Shaping a nanobody to an acidic face of PhoP

How does a binder grip a surface where carboxylates sit right beside greasy side chains? Charged groups need polar partners once water is pushed aside, while hydrocarbon needs a close nonpolar fit. This site on PhoP, a bacterial transcriptional regulator, presents both problems, and the binder is a nanobody. All structures and binding changes here come from computer prediction, with nothing measured in the lab.

The target sequence: MADEKILIIEDEKNIVELVKFNLEQEGFRVFAASRGDTGLEMALREKPALLILDLMLPEITGIEICKILRQNPKTKALPIVMLTAKGTEADKVLGLELGADDYITKPFSPRELVARVKSILRRSREKPEAELMRAGSLELDISKHELLLNNKKVGISAKEFQLLRALMGSHGRVLTREVLLEKVWGYDNSTNIATRTVDMHIGQLRKKLGKESGRIVTIKGVGYRFDND

The starting nanobody: QVQLQESGGGLVQAGGSLRLSCAASGNILSILLMGWYRQAPGKEREFVAGILRGGSTFYADSVKGRFTISRDNAKNTVYLQMNSLKPEDTAVYYCAVLAKTRSSGGRYKFYWGQGTQVTVSS

Folding the sequences together gives this model.
């Protein structure tokens, strides 16, 4: 998180100084604007990793700024933490599709603000888990717990499903038999067990994958990988 | 109070072009954002394009590359050049400005035009 830029748009100088000091202690580069119009222009110019936005700015509301930023593809995904006053219609505003990623009610603790900023930045770098995974004629539906081959259901066991999910989700990285034991059968099974159970389930899974079975690649002496291409 | 006068709408064949304009008048101190929204029959109003006082432009994905927004700050006028028009572009187009006036109490407010019809025939 070093060198990540954070912009705060807040007209109260004491709040800006408090937020800036605490975030800079965590290694962030903090930029500040005391006016909403200047802050909106800075958000586009400086391209911050996160925006802290006071809802109640003198000349333009934080809600209006958020709406404008959500309309621009370059800032549509910009994480926004709103600073709200107690008793606002914050829930109504934040429930809209054009709302913020999080909010903090004033008065707030600096520790709470820093924790939320770090949490949001961590989540924004992570890809959402796909509900549907595809490779060639294979389609793995995570929510339905189903495997389709050429758009037809294929019966697989719960362990076969979890094994295929782990392999398809590794983005071509080799997973060792030990890692697969941990992911699919749990940690207690991985420390004292021969890897024969993994190999047996890979064999069963390959039989069920038909023409796509070659996507599961054995790395001799190491484990398995999945060829998503 | 801000008055918005839209012009340039009409009927055009698919693949054709139109140029919308919108002039803002009133006791205006500053216009931060000028833009266009549209509403097709039975649909919600959607953002089309916007331009900030400093020249930064915004476009909805559906119109990017085909539409160009510009503004003339001396005339308080925004333009939307619409090229390669498609039947799905058919809508009432609304001019919108985010402006501060003498009477707004020092606050920016959104002001909306009455709308101009754009119809693209296939």
């Amino acid at each position: 998180m070093a060198d990540e830029k954070i912009l705060i748009i807040e007209d109260e100088k004491n709040i800006v100084e408090l937020v800036k000091f605490n975030l800079e202690q965590e290694g962030f580069r903090v930029f500040a604007a005391s006016r909403g119009d200047t802050g909106l222009e800075m958000a586009l110019r400086e391209k911050p990793a996160l925006l802290i936005l006071d809802l109640m700015l003198p000349e333009i509301t934080g809600i209006e700024i958020c709406k404008i930023l959500r309309q621009n593809p370059k800032t549509k995904a910009l994480p926004i933490v709103m600073l709200t006053a107690k008793g606002t219609e914050a829930d109504k505003v934040l429930g809209l599709e054009l709302g913020a990623d999080d909010y903090i009610t004033k008065p707030f603790s600096p520790r709470e603000l820093v924790a939320r900023v770090k949490s949001i930045l961590r989540r924004s770098r992570e890809k959402p888990e796909a509900e549907l995974m595809r490779a060639g004629s294979l389609e793995l539906d995570i929510s339905k717990h189903e495997l389709l081959l050429n758009n037809k259901k294929v019966g697989i066991s719960a362990k076969e499903f979890q094994l295929l999910r782990a392999l398809m989700g590794s983005h071509g990285r080799v997973l060792t038999r030990e890692v697969l034991l941990e992911k699919v059968w749990g940690y207690d099974n991985s420390t004292n067990i021969a890897t024969r159970t993994v190999d047996m389930h890979i064999g069963q899974l390959r039989k069920k994958l038909g023409k796509e079975s070659g996507r599961i690649v054995t790395i001799k002496g190491v484990g398995y990988r999945f060829d998503n291409d | 109070q801000v008055q918005l006068q839209e012009s340039g709408g009409g009927l055009v064949q698919a693949g054709g072009s139109l140029r919308l304009s919108c002039a803002a008048s009133g006791n205006i101190l500053s216009i931060l954002l000028m833009g266009w929204y549209r509403q097709a029959p039975g649909k919600e109003r959607e953002f089309v394009a916007g331009i900030l006082r400093g020249g930064s432009t915004f476009y909805a994905d559906s119109v990017k590359g085909r539409f160009t927004i510009s503004r003339d700050n001396a005339k308080n006028t925004v333009y939307l050049q619409m090229n390669s028009l498609k039947p799905e572009d058919t809508a009432v187009y609304y001019c919108a400005v985010l402006a501060k006036t003498r009477s707004s109490g020092g606050r920016y407010k959104f002001y909306w035009g009455q709308g101009t019809q754009v119809t693209v025939s296939s």

Residues are numbered sequentially along each chain, without an antibody numbering scheme. Every mutation is in the nanobody and is made on the running best, initially this starting design.

The nanobody's L98, in CDR3, only grazes target I60, E64 and I68. How would L98Y change the interaction? It is predicted to weaken it. No reliable binding pose emerges, perhaps because the ring is too bulky for this spot.

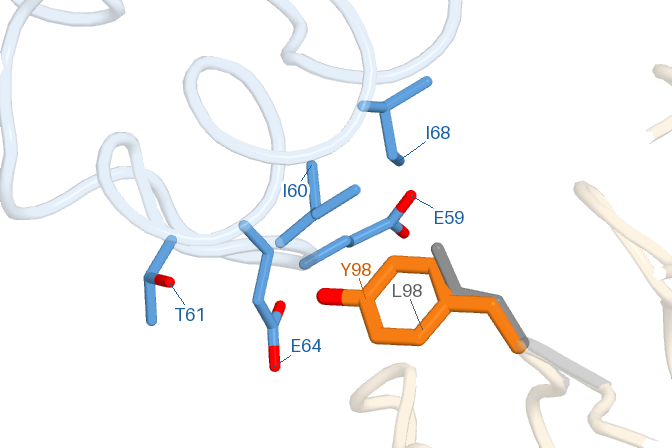
L98Y on the earlier pose near target E59, I60, T61, E64 and I68, with the old side chain gray, the new one orange and target residues blue. Each close-up shows one of several predicted models, with close polar atoms joined by dashes; the text follows the consensus of the predictions, so the two can differ.

Does L98T, replacing the same lightly touching leucine, disrupt association? Yes, the prediction is poorer, and the pose is again uncertain. With both a larger and a smaller polar residue faring worse, leucine's shape or greasiness may matter.

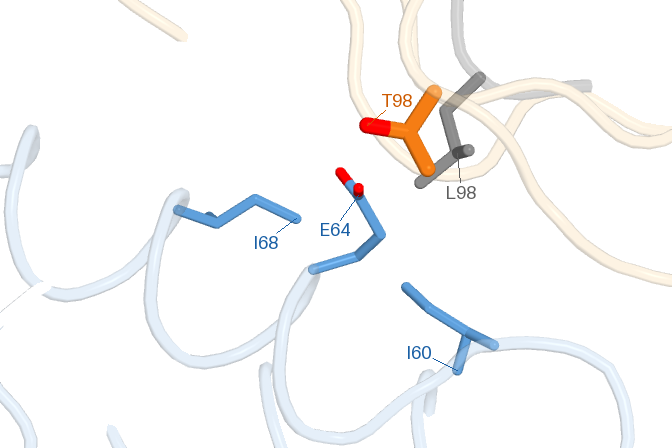
L98T near target I60, E64 and I68.

K100, in CDR3, forms a salt bridge with target E59 but lies near the like charge of target R35. Is K100Y harmful or helpful? Harmful, by prediction, with no dependable pose. The salt bridge is probably worth more than relief from the repulsion.

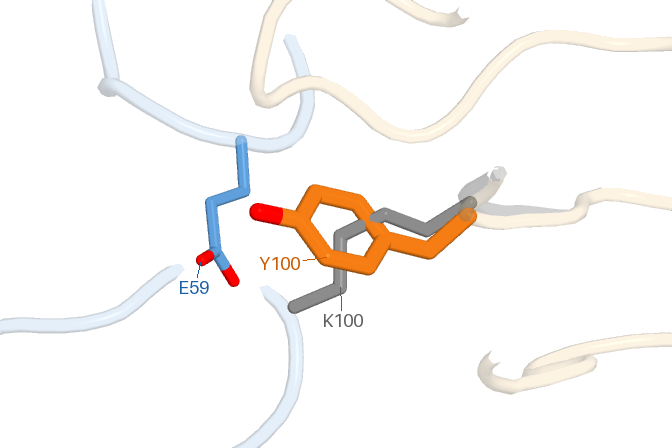
K100Y on the earlier pose, beside target E59.

G106, in CDR3, just brushes target E59. Does G106K make a better or a worse binder? Neither; predicted binding stays comparable, and the mutation is not kept. The lysine hardly reaches E59 either, and the nanobody's F58 loses contact with target L44. Added positive charge seems to offer little without a close partner.

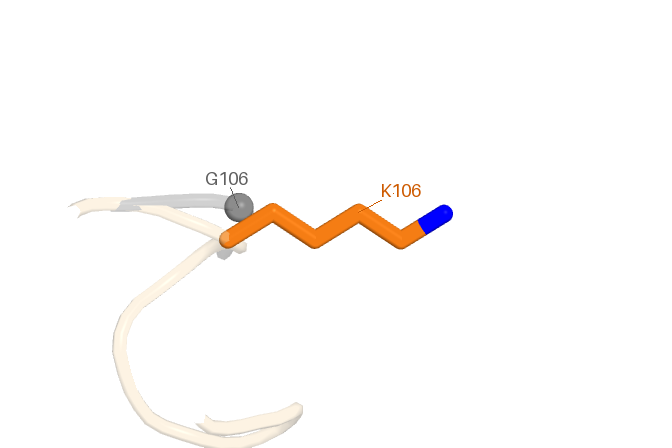
G106K with the old binder laid onto the new pose, where no target residue is close enough to be drawn.

Y108, in CDR3, lies against target D37, E59 and I60 and makes a backbone-to-backbone hydrogen bond with E59. Would Y108R make the binder better? Probably not; it looks worse in the model, which finds no convincing pose. Arginine matches the nearby charges but presumably cannot replace the ring's packing.

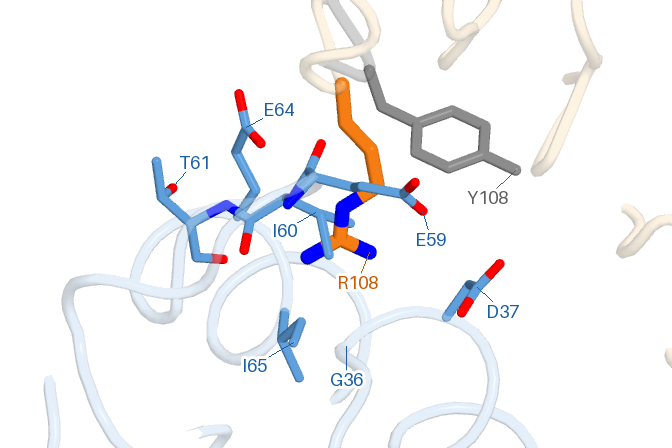
Y108R on the earlier pose, among target G36, D37, E59, I60, T61, E64 and I65.

R107, also in CDR3, hydrogen-bonds to the backbone of target L57 and rests on E59. Would the R107N variant be a stronger or a weaker candidate? Weaker, the prediction suggests, and its placement is uncertain. Asparagine probably lacks the reach and charge that suit this acidic loop.

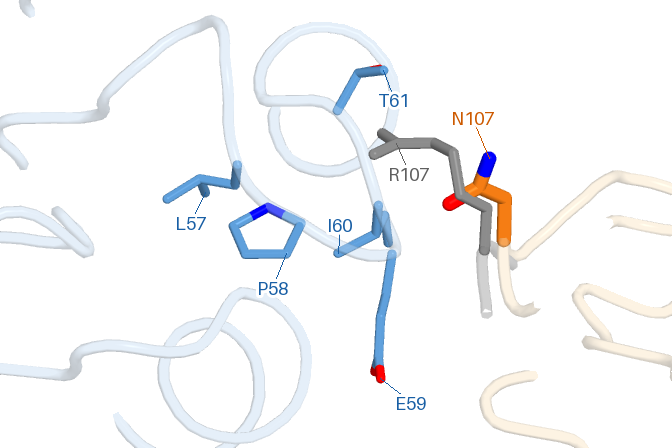
R107N near target L57, P58, E59, I60 and T61.

L32, in CDR1, sits against target D37. How would L32T change the interaction? It is expected to weaken it. No trustworthy pose results; the shorter, more polar threonine may cover this helix less well.

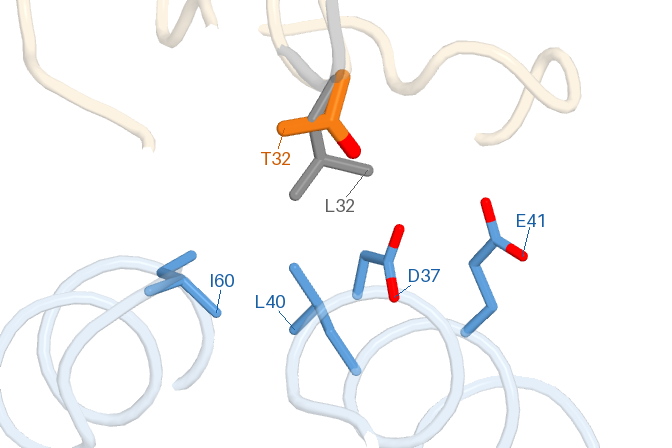
L32T on the earlier pose, near target D37, L40, E41 and I60.

F110, in CDR3, makes only glancing contact with target E64. Does F110Y disrupt association? No, predicted association is greatly promoted, and this variant becomes the running best. The tyrosine packs against E64 and hydrogen-bonds to it, so the added hydroxyl likely gives that carboxylate a partner. Elsewhere, the nanobody's L32 gains contact with target L40, K100 packs against target E59, and F58 trades target L44 for Q71, while framework Y37 loses its hydrogen bond to Q71.

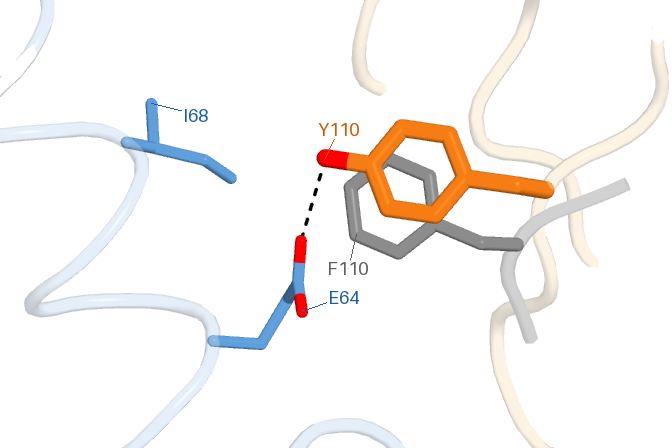
F110Y beside target E64 and I68.

G54, in CDR2, scarcely meets target E41. Is G54N harmful or helpful? Neither, the model suggests, so glycine stays. Asparagine settles against E41, and the nanobody's F58 swaps target Q71 for L44, with no evident net benefit.

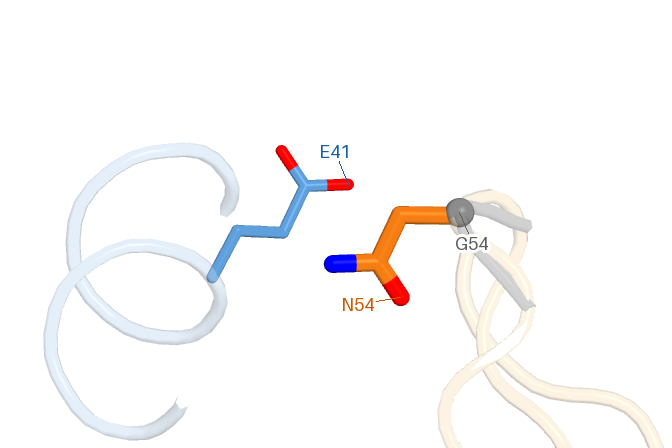
G54N beside target E41, with the old binder laid onto the new pose.

L52, in CDR2, leans on target L44. Does L52I give a better or a worse binder? A better one, as predicted, and it joins F110Y in the running best. Isoleucine keeps the L44 contact and the nanobody's S56 now meets L44 too, although R107 eases off target E59. Branching closer to the backbone may fit this hydrophobic patch more snugly.

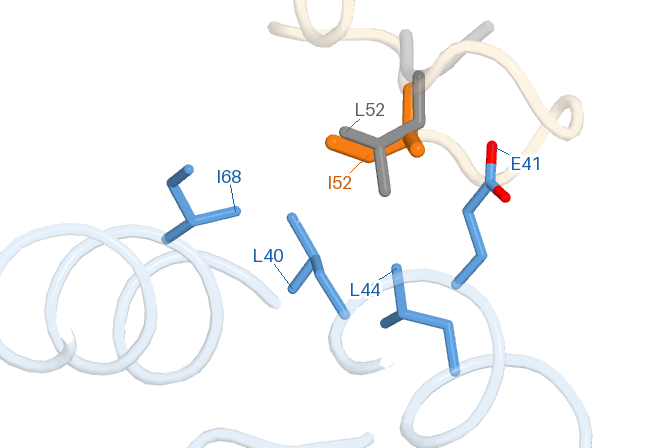
L52I near target L40, E41, L44 and I68.

L98 still only skims target I60, E64 and I68. Would L98V make the binder better? Probably not; predicted binding is far worse, with no reliable pose. Valine is nonpolar too, so greasiness alone seems insufficient. Leucine's shape may support CDR3, though its sparse target contacts do not explain the loss.

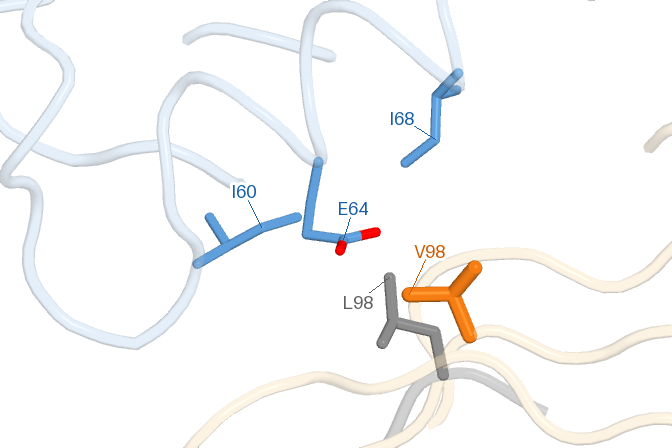
L98V near target I60, E64 and I68.

R107 now lies only loosely against target L57, E59 and T61. Would R107G be a stronger or a weaker candidate? Much weaker, by prediction, and without a credible pose. Such light contacts hardly account for this. As with asparagine, the lost charge or length may matter, and glycine could also loosen the loop.

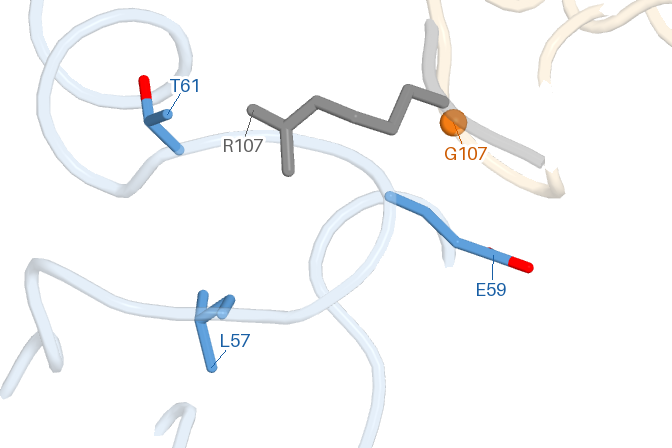
R107G on the earlier pose, near target L57, E59 and T61.

Y108 now hydrogen-bonds to target D37, packs against D37 and E59, and keeps its backbone bond to E59. How would Y108R change the interaction in this setting? It is predicted to weaken it greatly, leaving the pose unresolved. The ring and hydroxyl together seem to serve these acids better than a positive charge does.

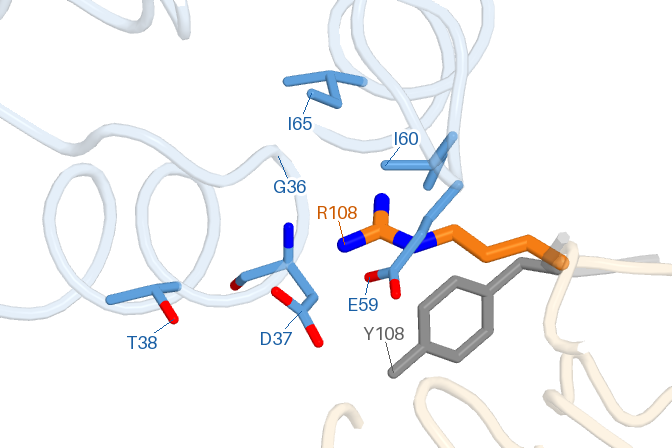
Y108R on the earlier pose, among target G36, D37, T38, E59, I60 and I65.

G54 remains at the fringe of target E41. Does G54Y disrupt association? Yes, predicted association is badly disrupted. Tyrosine lies against E41, and the nanobody's F58 loses target Q71. Both changes also accompany the harmless asparagine, so they do not explain the drop; the ring's bulk may be responsible.

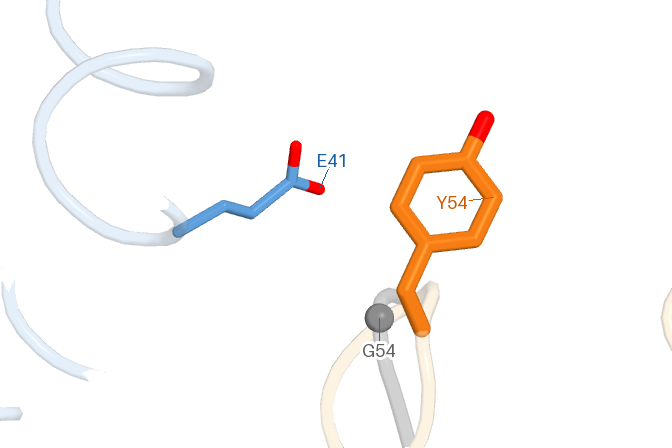
G54Y beside target E41, with the old binder laid onto the new pose.

Y110 packs against target E64 and hydrogen-bonds to it. Is Y110W harmful or helpful? Neither, according to the prediction, so tyrosine stays. Tryptophan preserves both interactions, suggesting that an aromatic hydrogen-bond donor is what counts. The nanobody's Y37 regains its bond to target Q71 and I52 reaches target L40, while F58 leaves Q71.

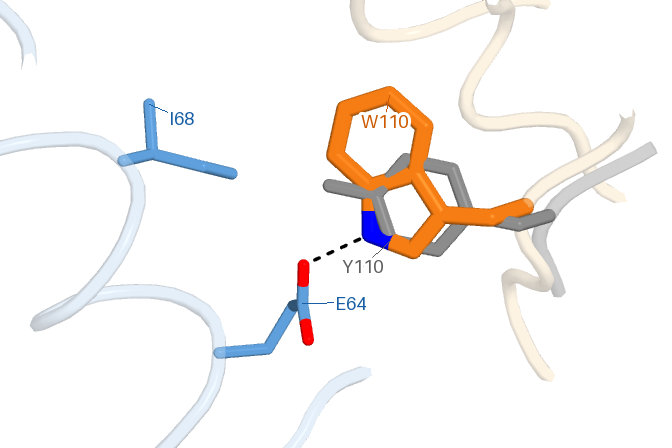
Y110W beside target E64 and I68.

F58, in CDR2, rests on target Q71 and N72. Does F58M yield a better or a worse binder? A better one, in the model, and it is carried forward. Methionine packs against target I68 and N72, while framework Y37 hydrogen-bonds to target Q71 again and framework D61 meets target P73. A flexible chain may follow this helix end more closely than a rigid ring.

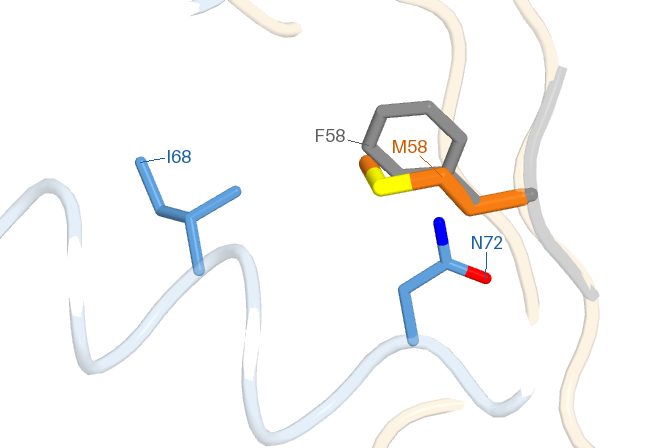
F58M near target I68 and N72, with the old binder laid onto the new pose.

The best design overall is L52I/F58M/F110Y, predicted to bind far better than the start and with a confidently modelled interface.

Its sequence: QVQLQESGGGLVQAGGSLRLSCAASGNILSILLMGWYRQAPGKEREFVAGIIRGGSTMYADSVKGRFTISRDNAKNTVYLQMNSLKPEDTAVYYCAVLAKTRSSGGRYKYYWGQGTQVTVSS

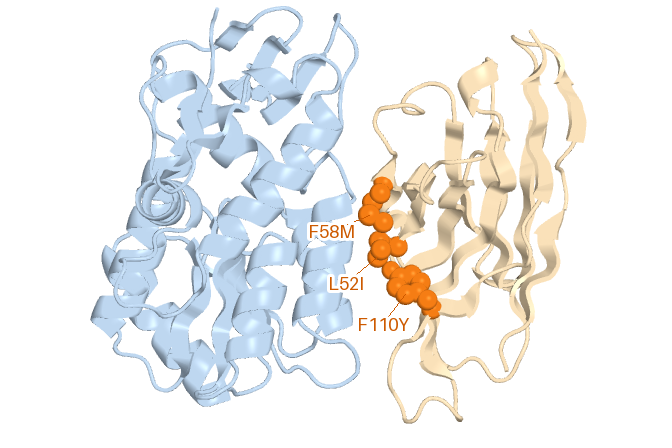
The final complex, with the target pale blue, the nanobody pale orange and side chains that differ from the start as orange spheres.

What does this target want from a binder? Along its acidic side, the predictions favor an aromatic hydrogen-bond donor at nanobody position 110 for target E64, tyrosine at 108 for D37 and E59, and the long, positive K100 and R107 near E59. The nanobody's R53 pairs with target D37 and E41, and Y37 and F47 meet target Q71, though none of these three is varied here.

For the hydrophobic patches, the predictions favor isoleucine at 52 against target L44, methionine at 58 against I68, and leucine at 32 over D37 and L40 and at 98 near I60 and I68. They argue against a bulky ring at 54, shortening 32 or 107, removing the charge at 100, trading Y108 for arginine, or treating L98 as expendable because it touches so little.